# Substitutions in a minibinder against a cell wall hydrolase

The target was a cell wall hydrolase from Eubacteriales.

Target sequence: MRYELTAEERDTVERVVMAEAGGESYEGQVLVAQCILNAAEKLGQQPSEAVVTLRYAKGRPEPTQSVRDAVAAVFDRGETITDEPILYFYAPARTTSEWHESQIFVIEVGGHRFFAERSTQ

Starting binder sequence: NELAEEVEASLDELEAEIDEVEEAVEESENISRRQRRRFRRTIRDLRRDLRALRRRLRRVADNLSPRSADKMQFIIGMLFHQLQHILEAL

Backbone model:
Amino acid sequence: MRYELTAEERDTVERVVMAEAGGESYEGQVLVAQCILNAAEKLGQQPSEAVVTLRYAKGRPEPTQSVRDAVAAVFDRGETITDEPILYFYAPARTTSEWHESQIFVIEVGGHRFFAERSTQ
Amino acid sequence: NELAEEVEASLDELEAEIDEVEEAVEESENISRRQRRRFRRTIRDLRRDLRALRRRLRRVADNLSPRSADKMQFIIGMLFHQLQHILEAL
């Protein structure tokens, strides 16, 4: 289901993607936007509400054009890097997150690892 | 309820990781006093979220729905994500 985003809602989603992946490639930004869309659909919430509920980054930095483009690609045009239903992501440091790695790994871009949930059935 | 047991196990793992990251923050020689105070505040907030999830779980454990369990697990994952972000900076 496509979401109709008001200008304010779009700005919130863009700022969250900026906070989470502003330093990443365009592809990494698209993947984070995909996670937000998939999470919002799963919760039945508007994406701008879902990111607060699910504890995405609290900062609201000004988005770059790359981030704005990635959000438009996903939310307006339905574009994806992967057809897998990614939901979770993190960037491993010196250690890894056992919680994340126990999920279904899908793709890694720029040090961010993206996962689908184990129980999709 | 198996879903509640799985969520509780995830919360236990999260608490252990918070303890480990907190120790790493206090022992780090590579961050400023300002960064250390910021990370301490973040860790405090993470513990607050953990406690809130445990309280919610106790209230609903007998009737925890798959949807509510998924939501709790998602939040737990985001808290793990925040811990890795701290570790990256150390």
């Amino acid at each position: 289901m496509r979401y109709e985003l008001t200008a304010e809602e779009r700005d919130t989603v863009e700022r969250v993607v900026m906070a989470e992946a502003g330093g990443e490639s365009y592809e990494g930004q698209v993947l984070v936007a995909q996670c937000i869309l998939n999470a919002a659909e799963k919760l039945g919430q508007q994406p701008s509400e879902a990111v607060v509920t699910l504890r995405y980054a609290k900062g609201r930095p000004e988005p770059t054009q790359s981030v704005r483009d990635a959000v438009a690609a996903v939310f307006d045009r339905g574009e994806t890097i992967t057809d897998e239903p990614i939901l979770y992501f993190y960037a491993p440091a010196r250690t890894t997150s056992e919680w994340h790695e126990s999920q279904i790994f899908v793709i890694e871009v720029g040090g961010h690892r993206f996962f689908a949930e184990r129980s999709t059935q | 309820n198996e879903l509640a047991e799985e969520v509780e196990a995830s919360l236990d793992e999260l608490e252990a990781e918070i303890d480990e990251v907190e120790e790493a923050v206090e022992e780090s020689e590579n961050i400023s006093r300002r960064q250390r105070r910021r990370f301490r505040r973040t860790i405090r907030d993470l513990r607050r979220d953990l406690r809130a999830l445990r309280r919610r779980l106790r209230r609903v454990a007998d009737n925890l729905s798959p949807r509510s369990a998924d939501k709790m697990q998602f939040i737990i994952g985001m808290l793990f994500h925040q811990l890795q972000h701290i570790l990256e900076a150390l």

All structures and effects described here were computed predictions, not measurements.

## Trial 1

The binder received R41E and H81Q. R41 had no steady target contact, while H81 hydrogen-bonded to target E20 and lay against F89 and Y90. Predicted binding improved, and this became the working design. In a shifted pose, Q81 hydrogen-bonded to target H100 and the F89 backbone, and binder D45 gained a salt bridge to target R55. E41 remained unengaged, but neither substitution was tested alone.

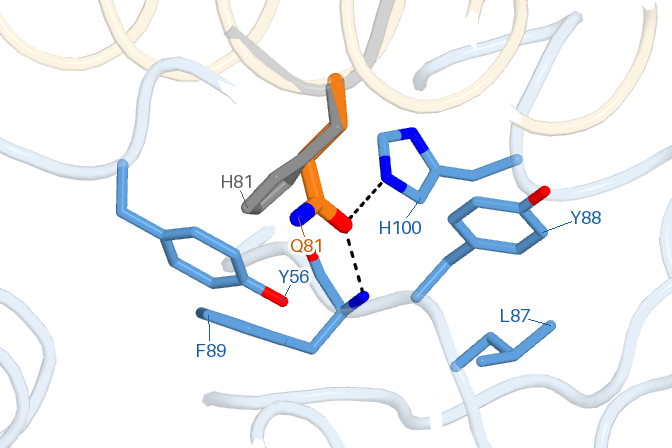
H81Q near target Y88, F89 and H100, with the old binder overlaid on the new pose (old side chain gray, new orange, target blue). Each close-up shows one of several predicted models, with close polar atoms joined by dashes; the description keeps to bonds found in a majority of the models.

## Trial 2

Q81M replaced the glutamine bonded to target F89 and H100, and A89E replaced an alanine grazing target R94. Computed binding went down. M81 packed among the target's aromatic rings but made neither hydrogen bond, a plausible cost, while E89 found no steady partner.

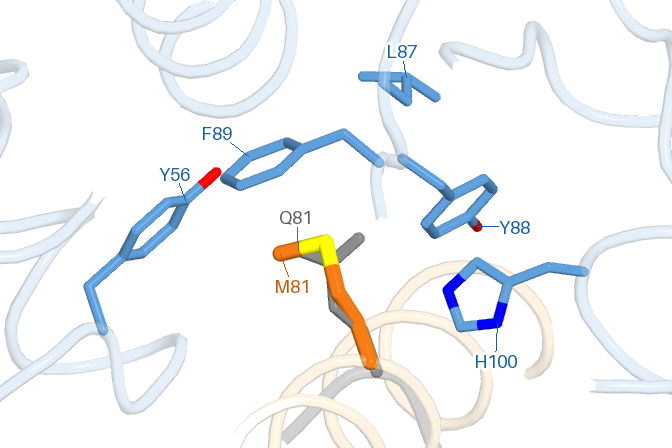
Q81M with target Y56, Y88, F89 and H100.

## Trial 3

F74L and M78H altered neighboring helical turns. F74 had rested on target A39, K42, L54, L87 and Y88, and M78 on L54, Y56 and Y88. Predicted binding improved, and both were kept. L74 traded target Y88 for L43, while H78 retained the packing and hydrogen-bonded to the target L87 backbone. A better fit in this largely nonpolar patch, the added bond, or both may have helped.

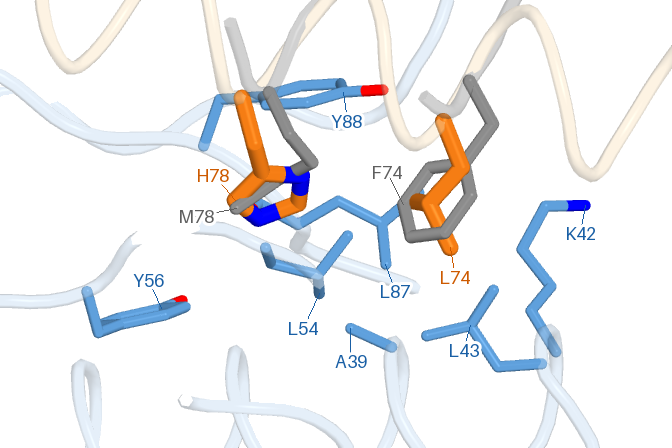
F74L and M78H with target A39, L43, L54, Y56, L87 and Y88.

## Trial 4

F80L changed a residue lying on target W99, and E88R one bonded to the target A91 backbone. Predicted binding was unchanged. L80 still covered W99, and R88 hydrogen-bonded to target H112, perhaps offsetting binder Q81's loss of target H100.

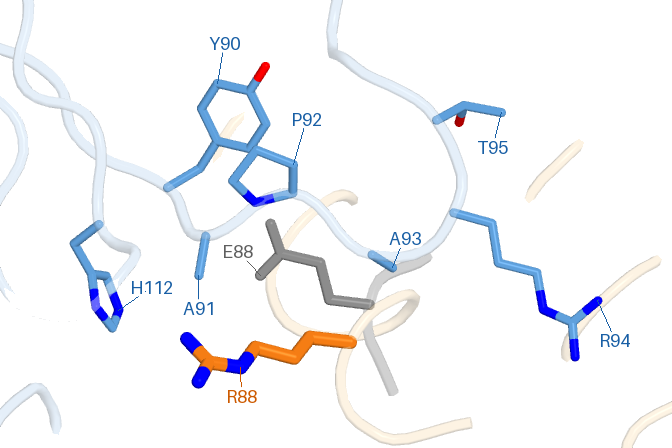
E88R beside target A91 and H112.

## Trial 5

Next came L79A, Q82N and H85K. L79 had leaned on target R55, Q82 had brushed it, and H85 had skimmed target E20 and F89. Computed binding went up, and all three entered the working design. A79 lost contact, N82 hydrogen-bonded to the R55 backbone, and K85 formed a salt bridge with E20. Turning loose contacts into specific polar pairs probably helped, though the contributions were not separated.

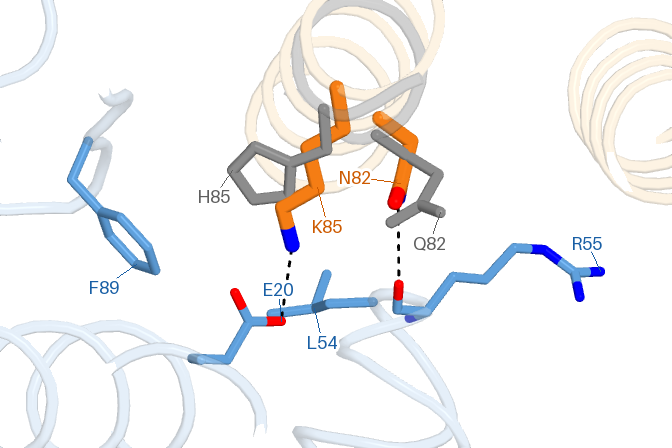
Q82N and H85K with target E20, R55 and F89.

## Trial 6

E2R, I75A and L87I were combined. Of the old residues, only I75 reached the target, lightly, at L54. Predicted binding held level. I87 met target T95, while binder H78 lost its backbone hydrogen bond. The substituted positions appeared peripheral.

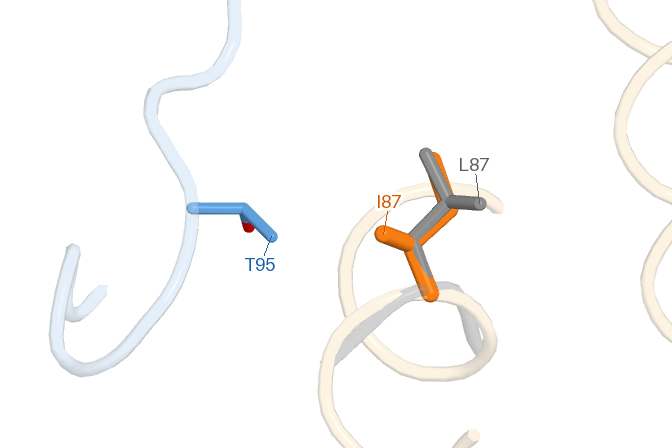
L87I beside target T95.

## Trial 7

This trial joined K71R, L87S and E88A. K71 had touched target L43, binder L87 had no steady partner, and E88 now hydrogen-bonded to target R94 and T95. Computed binding stayed about the same. R71 bonded to the target K42 backbone, while S87 and A88 made no steady contact. The glutamate's bonds were apparently dispensable or compensated.

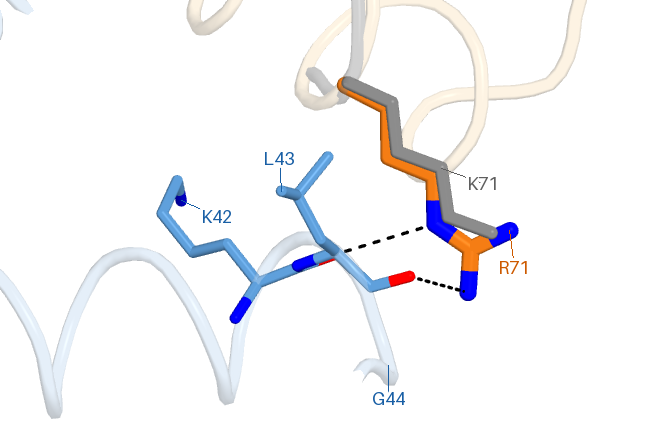
K71R with target K42, L43 and G44.

## Trial 8

G77T enlarged a glycine grazing target Y88 and W99, and E88F replaced the glutamate bonded to target R94 and T95. Predicted binding was reduced. T77 packed against both rings and hydrogen-bonded to W99, while F88 lay on target A91 and A93. Since alanine had been tolerated at binder position 88, added bulk at either site seemed likelier to be responsible than the lost bonds.

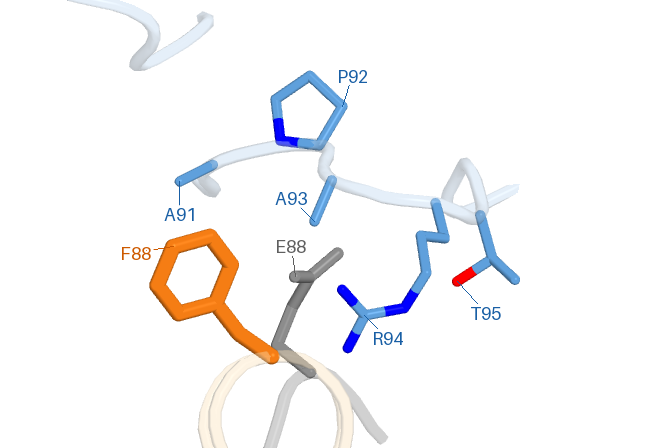
E88F along the target loop from A91 to T95.

## Trial 9

The substitutions were F39H, D45E and F80H. F39 had no steady contact, D45 paired with target R55 and K58, and F80 covered target W99. There was no clear change in predicted binding. E45 preserved the salt bridges and H80 the packing, suggesting that similar chemistry sufficed.

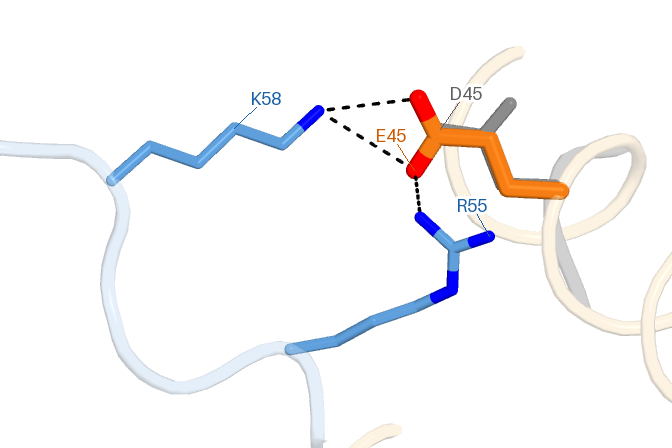
D45E with target R55 and K58.

## Trial 10

L74E replaced the leucine nestled among target A39, K42, L43, L54, L87 and Y88, while A89N changed a residue without steady contact. Computed binding fell. E74 no longer reached L87 or Y88, and N89 remained unengaged. Placing a carboxylate in mostly nonpolar surroundings probably carried a desolvation cost.

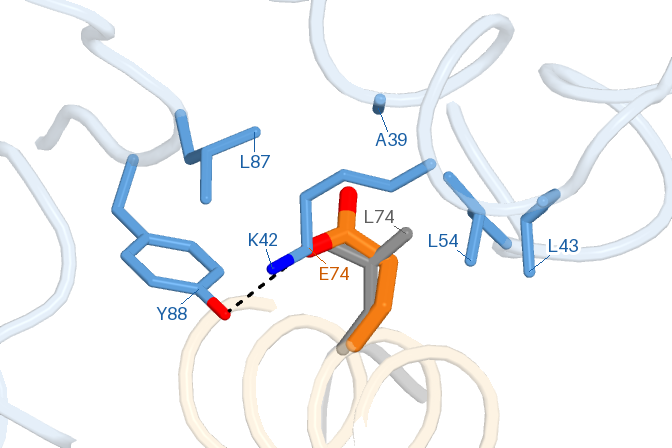
L74E among target A39, K42, L43, L54, L87 and Y88.

## Trial 11

D49T replaced an aspartate paired with target R55. H78R replaced the histidine packed on target L54, Y56 and Y88 and bonded to Y56 and L87. Predicted binding was reduced. T49 offered R55 only a hydrogen bond, and R78 bonded instead to the L54 and R55 backbones. Removing negative charge and adding positive charge near R55 may both have hurt.

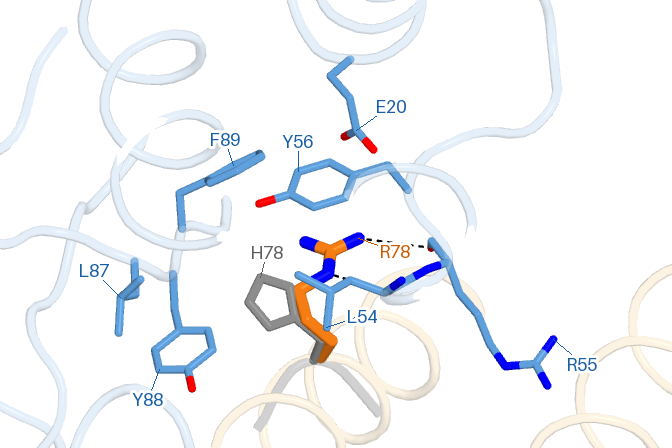
H78R with target L54, R55, Y56, L87 and Y88.

## Trial 12

Q73W, H78V and Q84H came together. Q73 had brushed target Y88 and E117, H78 had lain against L54, Y56 and Y88, and Q84 had touched Y90 and S97 and bonded to T95. Computed binding went down. W73 reached target T120 and H84 kept the glutamine's partners, but V78 lost Y88 and the histidine's hydrogen bonds. Valine may have been too short, though the tryptophan could also have contributed.

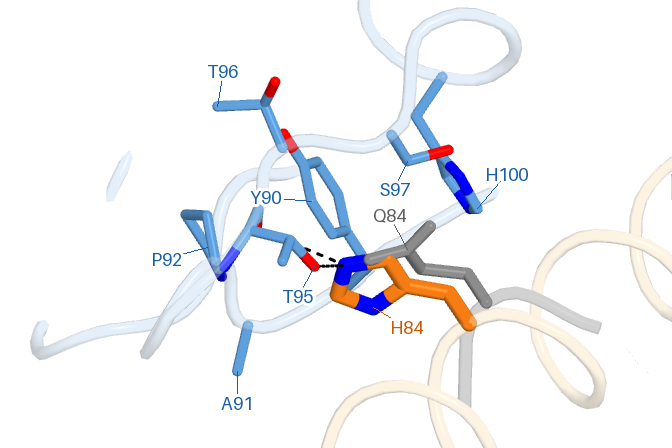
Q84H with target Y90, T95 and S97.

## Trial 13

L74F restored the original ring in the patch around target L43 and L54, and N82I replaced the asparagine bonded to the target R55 backbone. Predicted binding dropped sharply. F74 touched the same residues as leucine, I82 merely packed on R55, and binder H78 lost its bond to target L87. Crowding by the ring and the loss of backbone bonds were plausible, inseparable causes.

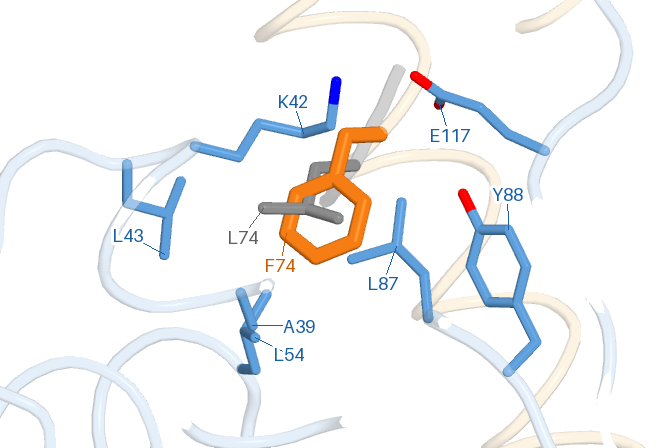
L74F among target A39, L43, L54, L87 and Y88.

## Trial 14

E6A, F80H and A89E were applied. E6 had skimmed target T120 and Q121, F80 had covered W99, and binder A89 lacked steady contact. Predicted binding was unchanged. A6 touched T120, H80 stayed on W99, and E89 grazed target R94. This tolerance of A89E pointed toward Q81M as the liability in trial 2.

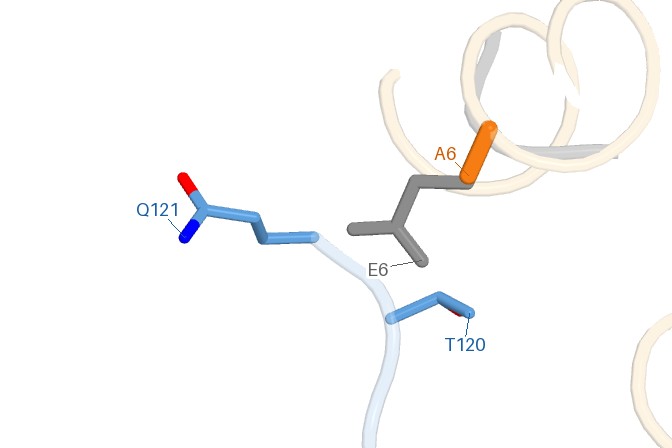
E6A near target T120 and Q121.

## Trial 15

H78M and Q84H replaced the histidine bonded to target Y56 and L87 and the glutamine bonded to target T95. Computed binding was essentially unaffected. Both new residues kept the packing without those hydrogen bonds, suggesting that filling the space mattered more.

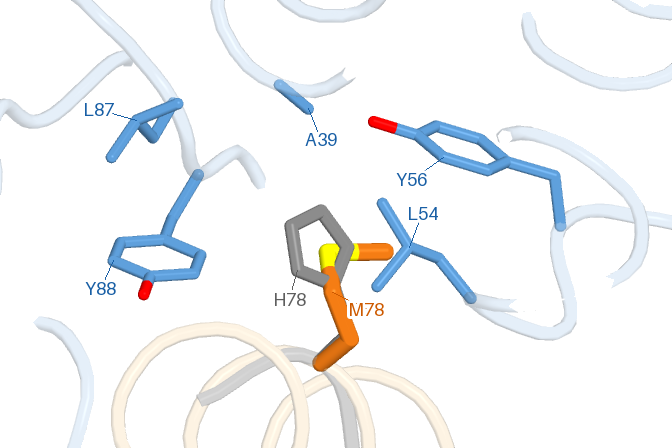
H78M with target L54, Y56, L87 and Y88.

## Trial 16

H78M was now combined with E6A and D45E. H78 had bonded to target Y56 and L87, E6 had brushed the target's C-terminus, and D45 had paired with R55 and K58. Predicted binding again held steady. A6 lost contact, E45 kept the salt bridges, and M78 packed on target L54, Y56 and Y88, further evidence that histidine was not essential.

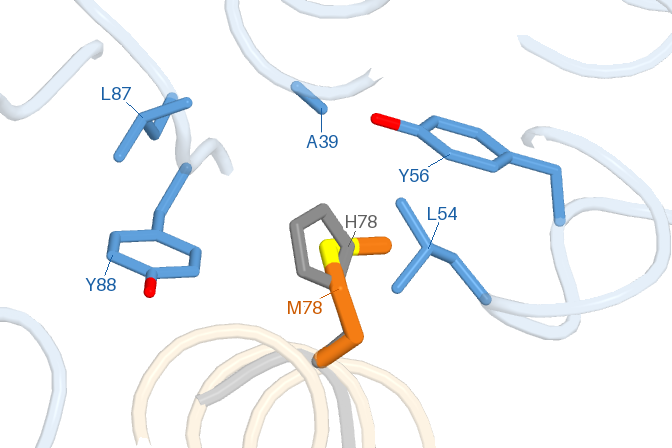
H78M against target L54, Y56 and Y88.

## Trial 17

K71Q changed the lysine on target L43, and Q84N shortened the glutamine contacting target Y90, T95 and S97. Computed binding showed no clear change. Q71 hydrogen-bonded to the target K42 and L43 backbones, while N84 made only faint contacts. The gain and loss may have cancelled, or both may have been minor.

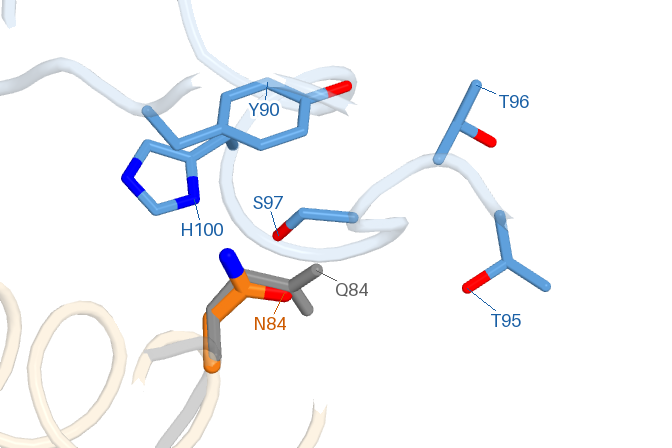
Q84N near target Y90, T95, S97 and H100.

## What the predictions favored

The best design emerged from trial 5 and carried R41E, F74L, M78H, L79A, H81Q, Q82N and H85K. Its predicted binding was greatly improved over the start, with a confidently modelled interface.

Final binder sequence: NELAEEVEASLDELEAEIDEVEEAVEESENISRRQRRRFRETIRDLRRDLRALRRRLRRVADNLSPRSADKMQLIIGHAFQNLQKILEAL

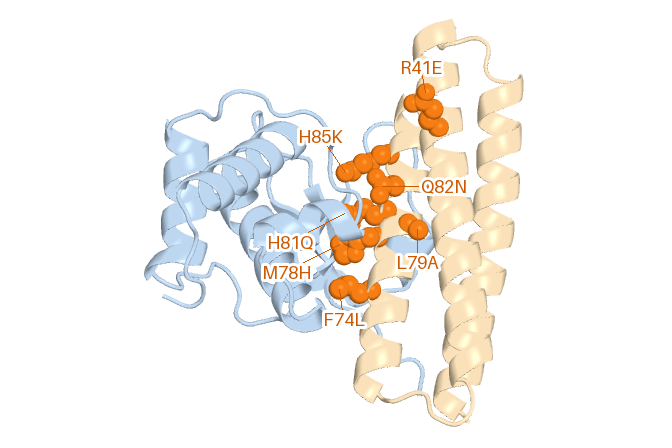
The final complex, with the target pale blue, the binder pale orange and substituted side chains as orange spheres.

The binder's third helix carried most of the interface. The predictions favored leucine at position 74, in the patch around target A39, L43, L54 and L87, and histidine or methionine at 78, against target Y56 and Y88. Around this core they favored polar partners: binder Q81 for target H100 and the F89 backbone, N82 for the R55 backbone, and K85 for E20. From the second helix, an acid at 45 and aspartate at 49 complemented target R55. Position 80 accepted phenylalanine, leucine or histidine against target W99, and positions 71, 84 and 87 were also tolerant.

Predicted binding suffered in designs with glutamate at 74, arginine or valine at 78, methionine at 81, or added bulk at 77 and 88, and most of all with F74 and I82 together. Each warning came from combined substitutions, so none was established for a single residue.